# Mutating a minibinder against an RHS repeat protein

The target is an RHS repeat domain-containing protein from Escherichia coli.

Target sequence: DPLQQNTRYQYDRHGQVVQITDARGGNKYLQWNEDGQLTRHTDCSGSQTTWFYDERTRLIRMTDAQSHSTRYGYDDNGHLVEVILADGRTAHYQPDAAG

Starting binder sequence: DEEEDEEYERLADKFVELVRKEFGIDESEVKKLLEIIENGGPEDFDIKVKEVVRKIPDQKVRNKALNLAILLYIIKN

Computed backbone of the complex, before any changes:
Amino acid sequence: DPLQQNTRYQYDRHGQVVQITDARGGNKYLQWNEDGQLTRHTDCSGSQTTWFYDERTRLIRMTDAQSHSTRYGYDDNGHLVEVILADGRTAHYQPDAAG
Amino acid sequence: DEEEDEEYERLADKFVELVRKEFGIDESEVKKLLEIIENGGPEDFDIKVKEVVRKIPDQKVRNKALNLAILLYIIKN
């Protein structure tokens, strides 16, 4: 944009980005939880992606704009060991033998 | 578009720092991740960026790296 239209950012009182306005004037909105983790994104069309965390602040579910959810499972050491896709397909990961 | 986005660059630098620190991967590998974030589609983002970030052993660092990767992707897409 020849005038001065750049990507603009707005922040909450904690310094986290809560709104992004692109050069074309489209707005994207972001929400954060008390632990500083991203919980929701709303794009320019109003479509939303949501992230859910457990009490140990680990990502346990992401729900995309088509309402398809991905779930994340962890072992006792906090390593990601399972990803379950919206269609039921599952990826399993072995923790490193060395840790 | 072609203008320097200082905030994007600061966030990208933070992401690079977190990933390099935790994995010890060299700068060229991290630049490939940023390239995927900036120019790749959602499938590339899910597969390649999440795969690297999920290997970070420290939960708090992993969460920050993932949040930064997602934010960078949102800014560019």

All structures and binding outcomes here are computed predictions, not measurements.

## A binder loop and helices 3 and 4

Step 1. How is the predicted thermodynamic favorability of binding affected by the binder mutation I25V?

Result: It is essentially unaffected, so the starting design remains the parent, the best design so far. Position 25 lies in a loop, where neither side chain keeps contact with the target.

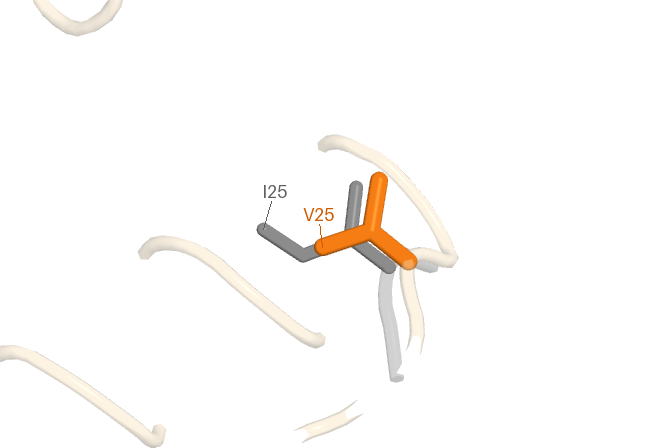
I25V, with no target residue near enough to draw; close-ups show the old side chain in gray, the new in orange and target residues in blue. In every panel, a dashed line is a polar contact in that particular model; some don't hold up in repeat predictions, and the text doesn't count them.

Step 2. If the parent acquires I75T, which direction is binding expected to move?

Result: Downward, most likely, so I75 stays. This helix 4 residue rests against target Y9, and the threonine variant cannot be placed reliably on the target. A smaller, more polar side chain probably covers the aromatic ring poorly.

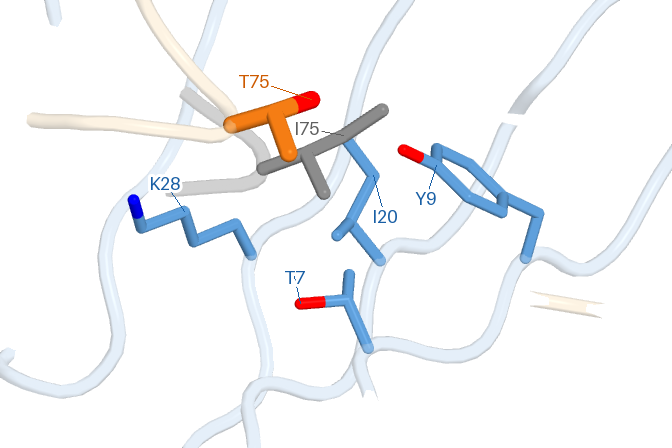
I75T with target T7, Y9, I20 and K28.

Step 3. In deciding what to keep, should we expect the I70L variant to bind worse than the parent?

Result: No, it is predicted to bind better and becomes the parent. Both isomers reach from helix 4 to target L38 and W51, while binder E7 gains a hydrogen bond to target Y11. Leucine branches farther from the backbone, which may suit both the helix and this hydrophobic patch.

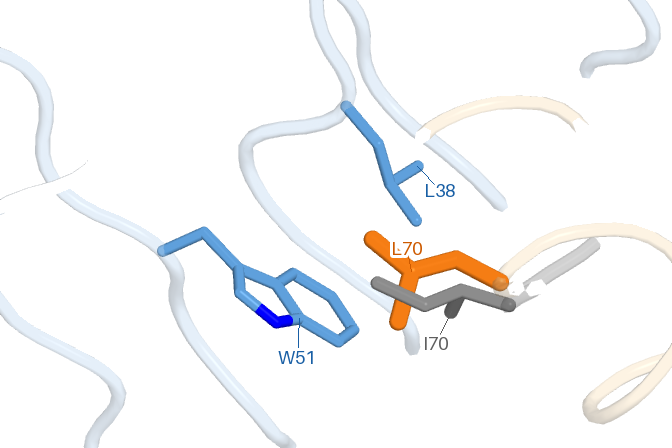
I70L with target L38 and W51.

Step 4. True or false: compared with the parent, D46S changes predicted binding very little.

Result: False; modelled binding improves, and S46 is kept. On helix 3, aspartate grazes target T70 and Y72, whereas serine grazes M62 and Y72. Binder E51 gains a hydrogen bond to target Y93, and binder Q59 loses those to target T57 and the R56 backbone. A small, neutral residue may be easier to accommodate beside this uncharged surface.

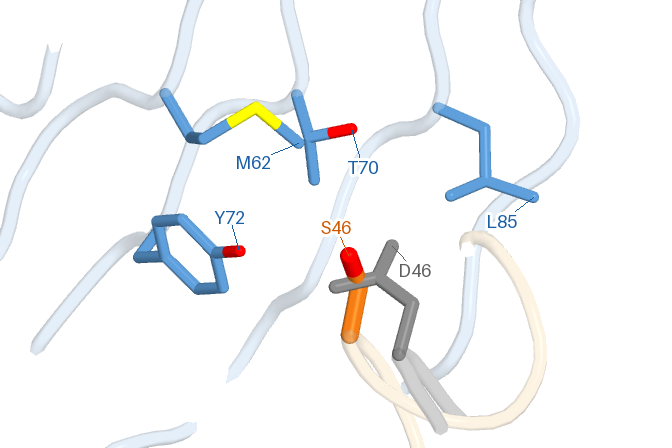
D46S with target M62, T70, Y72 and L85.

Step 5. With L66K, does the binder become less sticky toward the target?

Result: Yes, it is predicted to be far less sticky, and L66 stays. Leucine on helix 4 lies against target L59, while the lysine variant has no trustworthy bound arrangement. The likely cost is burying a charge against a hydrocarbon side chain.

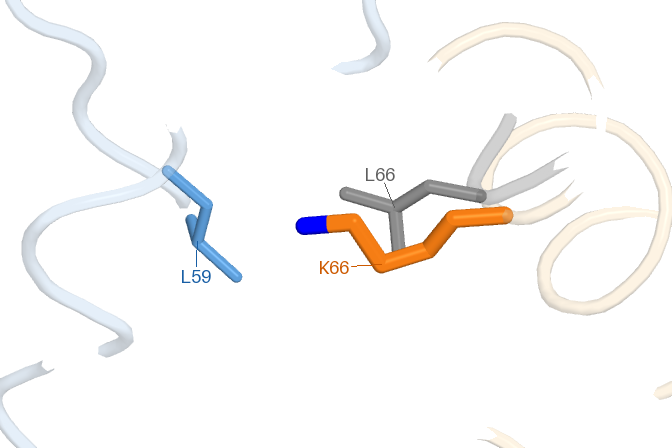
L66K with target L59.

## Around target L59, L80 and Y93

Step 6. What does E51P do to the computed favorability of binding?

Result: It leaves it about the same, and the parent stands. Proline on helix 3 still touches target Y93 but lacks glutamate's hydrogen bond to it. Binder K50 loses contact with target L80, while binder S46 gains a hydrogen bond to target Y72, perhaps offsetting the losses.

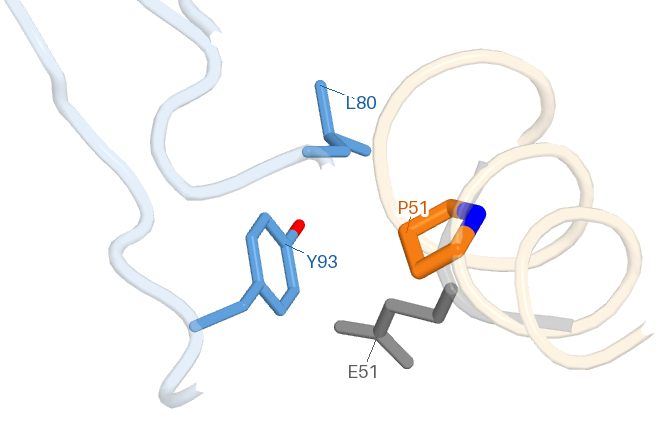
E51P with target L80 and Y93.

Step 7. Suppose the parent acquires L66I: which way would binding move?

Result: Downward, the prediction says, so the mutation is dropped. Isoleucine does not maintain leucine's contact with target L59. Binder Q59 regains its hydrogen bonds to target R56 and T57, but binder E51 loses its bond to target Y93. Shape appears to matter at position 66 as well as hydrophobicity.

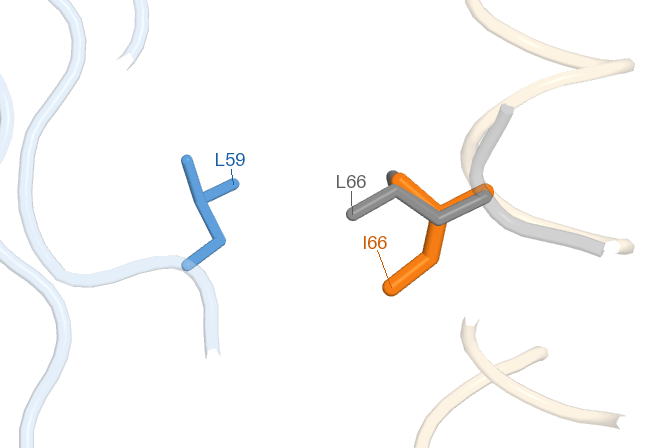
L66I with target L59.

Step 8. Should the K50M variant bind the target worse than the parent?

Result: No, it is predicted to bind far better and is the new parent. Lysine on helix 3 lies across target L59, Y72 and L80 and hydrogen-bonds to Y74. Methionine keeps the packing without that bond, and plausibly benefits from bringing no charge into a hydrophobic patch. Binder S46 now rests on and hydrogen-bonds to target Y72, and binder I47 reaches target A91, although binder E51 loses its bond to target Y93.

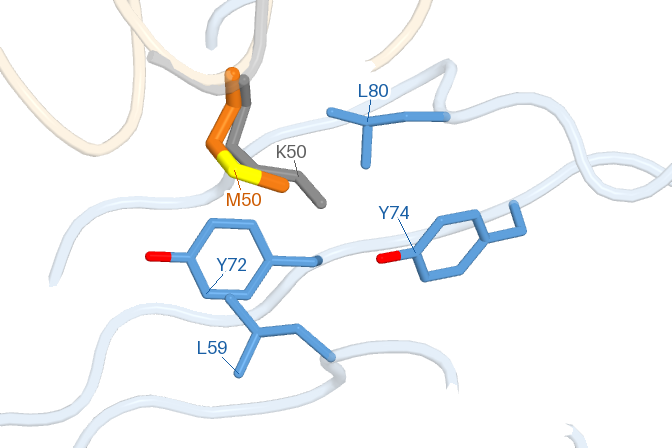
K50M with target L59, Y72, Y74 and L80.

Step 9. True or false: D5N/S46P/K76L makes little difference to binding relative to the parent.

Result: False; predicted binding deteriorates, and the set is discarded. Binder loop residue D5 touches and hydrogen-bonds to target Y9, whereas N5 has no lasting contact. P46 shifts the packing from target Y72 to M62 and T70, bonding to Y72 through its backbone. Position 76 on helix 4 has no steady partner either way. Binder I47 gains target V83 but loses L85 and its backbone bond to Y93. No single mutation can be blamed.

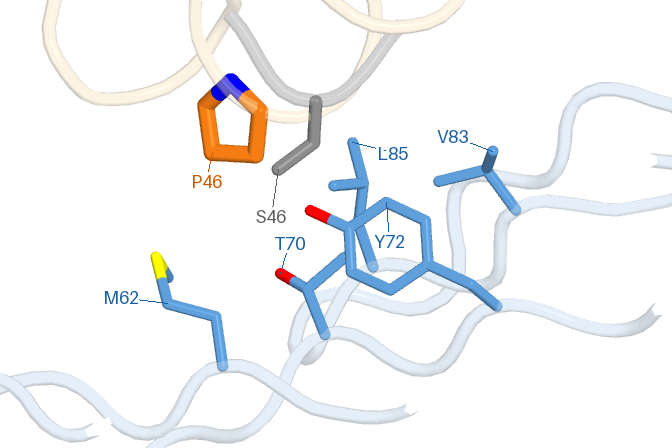
S46P with target M62, T70, Y72, V83 and L85.

Step 10. Does R62K make the binder less sticky toward the target?

Result: No, it is predicted to be about equally sticky, and R62 stays. Both side chains are positive and only brush target G78 from helix 4. Binder I74 loses contact with target L30 at no apparent cost.

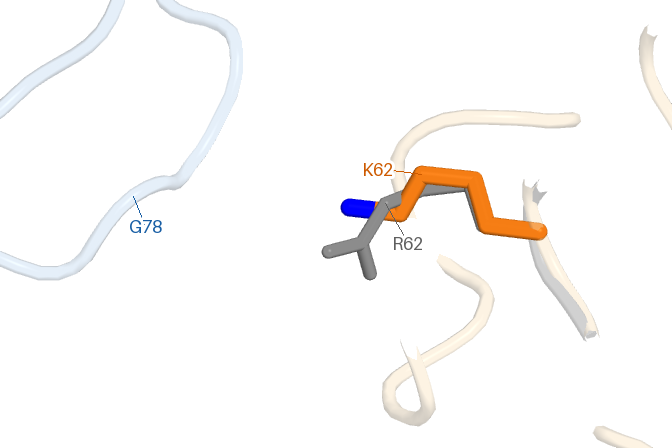
R62K with target G78.

## The binder's N-terminus and helical face

Step 11. How does the favorability of binding respond to D1N/I47V/R54A?

Result: It is predicted to go up, and all three mutations enter the parent. Loop position 1 makes no regular contact before or after. On helix 3, V47 keeps target A91 and the backbone hydrogen bond to Y93 but gives up L85. A54 still touches target L80, without arginine's contact with Y93 or its bonds to the L80 and Q94 backbones.

Elsewhere, binder Q59 regains a bond to target T57, while binder M50, I74 and I75 lose contacts with target L80, L30 and K28, respectively. These changes, mostly losses, do not explain the improvement, and no one mutation can take the credit.

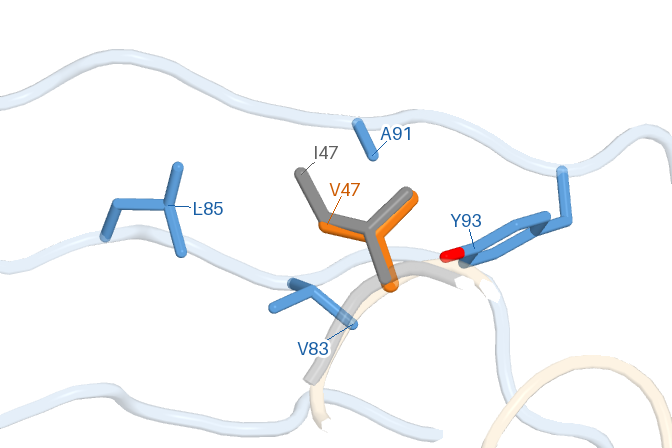
I47V with target V83, L85, A91 and Y93.

Step 12. If the parent takes on E4D, where is binding expected to go?

Result: Probably nowhere; the prediction stays flat and E4 remains. This loop residue skims target N6, and the shorter aspartate skims Q5 and N6 with the same charge.

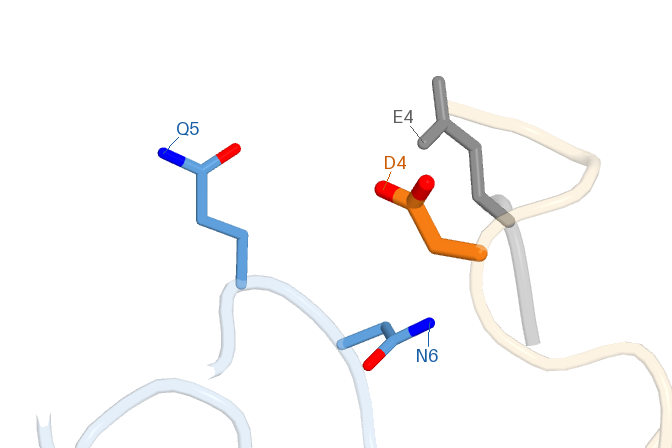
E4D with target Q5 and N6.

Step 13. Should we expect weaker binding from the L66G variant than from the parent?

Result: Yes, it is computed to bind worse and is set aside. Glycine has no side chain to meet target L59 and may also loosen helix 4. Binder S46 loses its hold on target Y72 and binder V47 leaves target A91, although binder E51 gains contact with target L80.

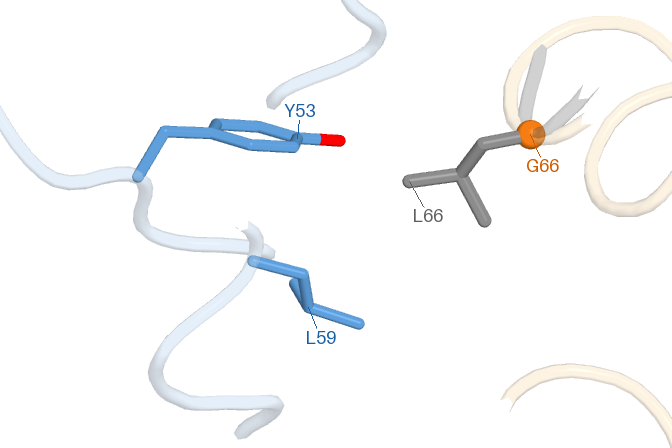
L66G with target Y53 and L59.

Step 14. True or false: in the current parent, R62K changes predicted binding very little.

Result: True, and the parent is unchanged. Arginine now has no steady contact, and lysine only just reaches target G78. The hydrogen bond from binder Q59 to target T57 disappears, suggesting that it contributes little.

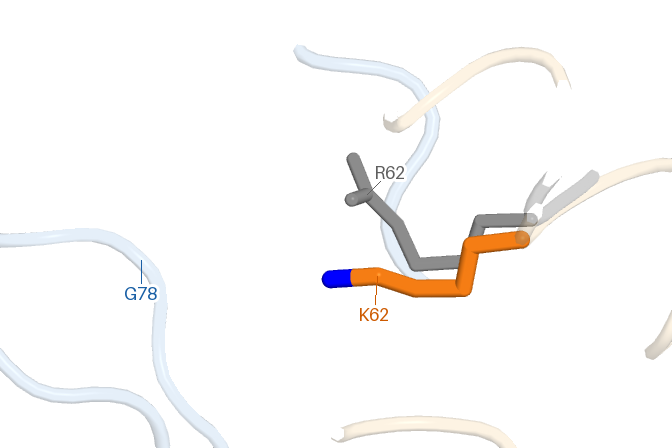
R62K with target G78.

## The end of helix 4

Step 15. With E4Q/E51K/I74F, does the binder lose stickiness toward the target?

Result: Yes, it is modelled as less sticky, so none of these is kept. Like the glutamates they replace, Q4 brushes target N6 and K51 lies against target Y93. F74 retains isoleucine's contact with target H41 and backbone hydrogen bond to K28, and adds L38 and W51. The backbone of binder N77 also bonds to target K28. The added contacts do not account for the decline, which cannot be assigned to one mutation.

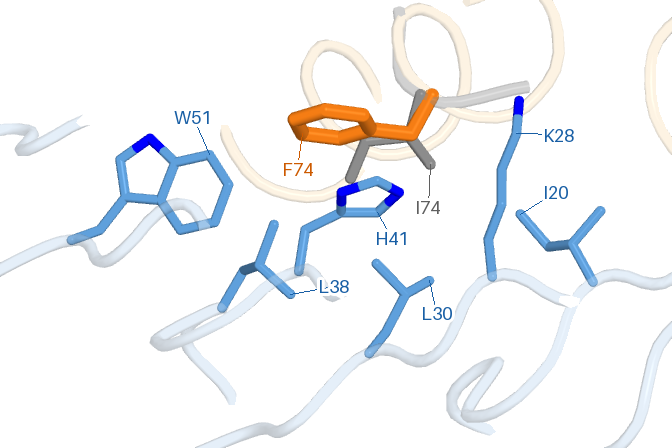
I74F with target I20, K28, L30, L38, H41 and W51.

Step 16. How is the predicted favorability of binding affected by S46Q/N67S/I75F?

Result: It goes down, and the parent stands. Q46 trades serine's packing and hydrogen bond at target Y72 for contact with M62 and T70 and a bond to T70. S67 on helix 4 keeps the bond to the target G36 backbone but loses W32. F75 touches target I20 as well as Y9, while binder D5 loses its hold on target Y9. A close approach of like charges, binder E43 and target D87, also disappears. The lost aromatic contacts may outweigh the gains, but this step cannot separate the mutations.

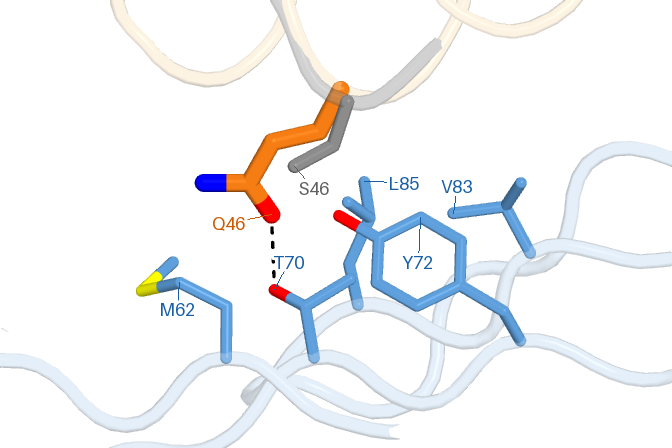
S46Q with target M62, T70, Y72, V83 and L85.

Step 17. Were the parent to acquire I75W, which direction would predicted binding move?

Result: Downward, most likely, so I75 stays. Tryptophan keeps target Y9 and adds I20, and binder I74 gains target W51. However, binder E7 loses its hydrogen bond to target Y11, and binder L71 leaves target V17. The bulky ring may displace its neighbors. Together with I75T, this suggests a site suited to a medium-sized hydrophobic residue.

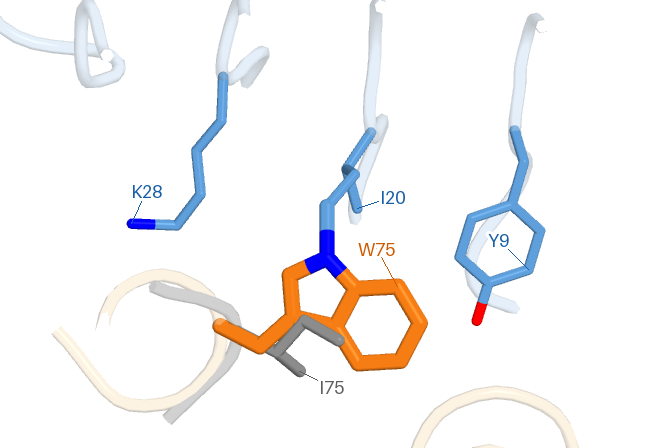
I75W with target Y9, I20 and K28.

## The whole interface

The best design carries D1N/D46S/I47V/K50M/R54A/I70L. It is predicted to bind far better than the start, with a confidently modelled interface.

Final binder sequence: NEEEDEEYERLADKFVELVRKEFGIDESEVKKLLEIIENGGPEDFSVKVMEVVAKIPDQKVRNKALNLALLLYIIKN

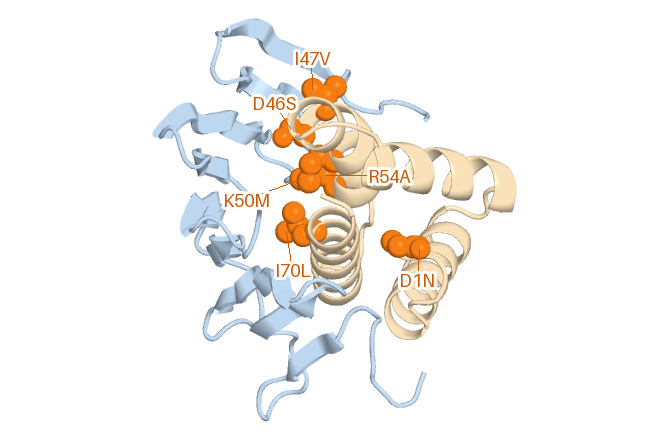
The final complex, with the target pale blue, the binder pale orange and side chains that differ from the start as orange spheres.

The predictions favor medium-sized hydrophobic side chains against the target's leucines and aromatic rings. The clearest gain is binder M50 in place of lysine, against target L59 and Y72. On helix 4, they favor L66 against target L59, L70 against target L38 and W51, and I75 against target Y9.

Around these, they favor a small, neutral S46 that can hydrogen-bond to target Y72. Binder V47 and I74 add packing and backbone bonds to target Y93 and K28, respectively, while binder D5 and E7 bond to target Y9 and Y11. Binder N1, V47 and A54 are supported only as a group, and conservative changes at binder positions 4, 25 and 62 matter little.

The predictions argue against a positive charge at binder position 50 or 66, isoleucine or glycine at 66, and either a small polar residue or a bulky tryptophan at 75. Variants with aromatic rings at 74 or 75 touch more of the target there, yet all those tried are predicted to bind worse.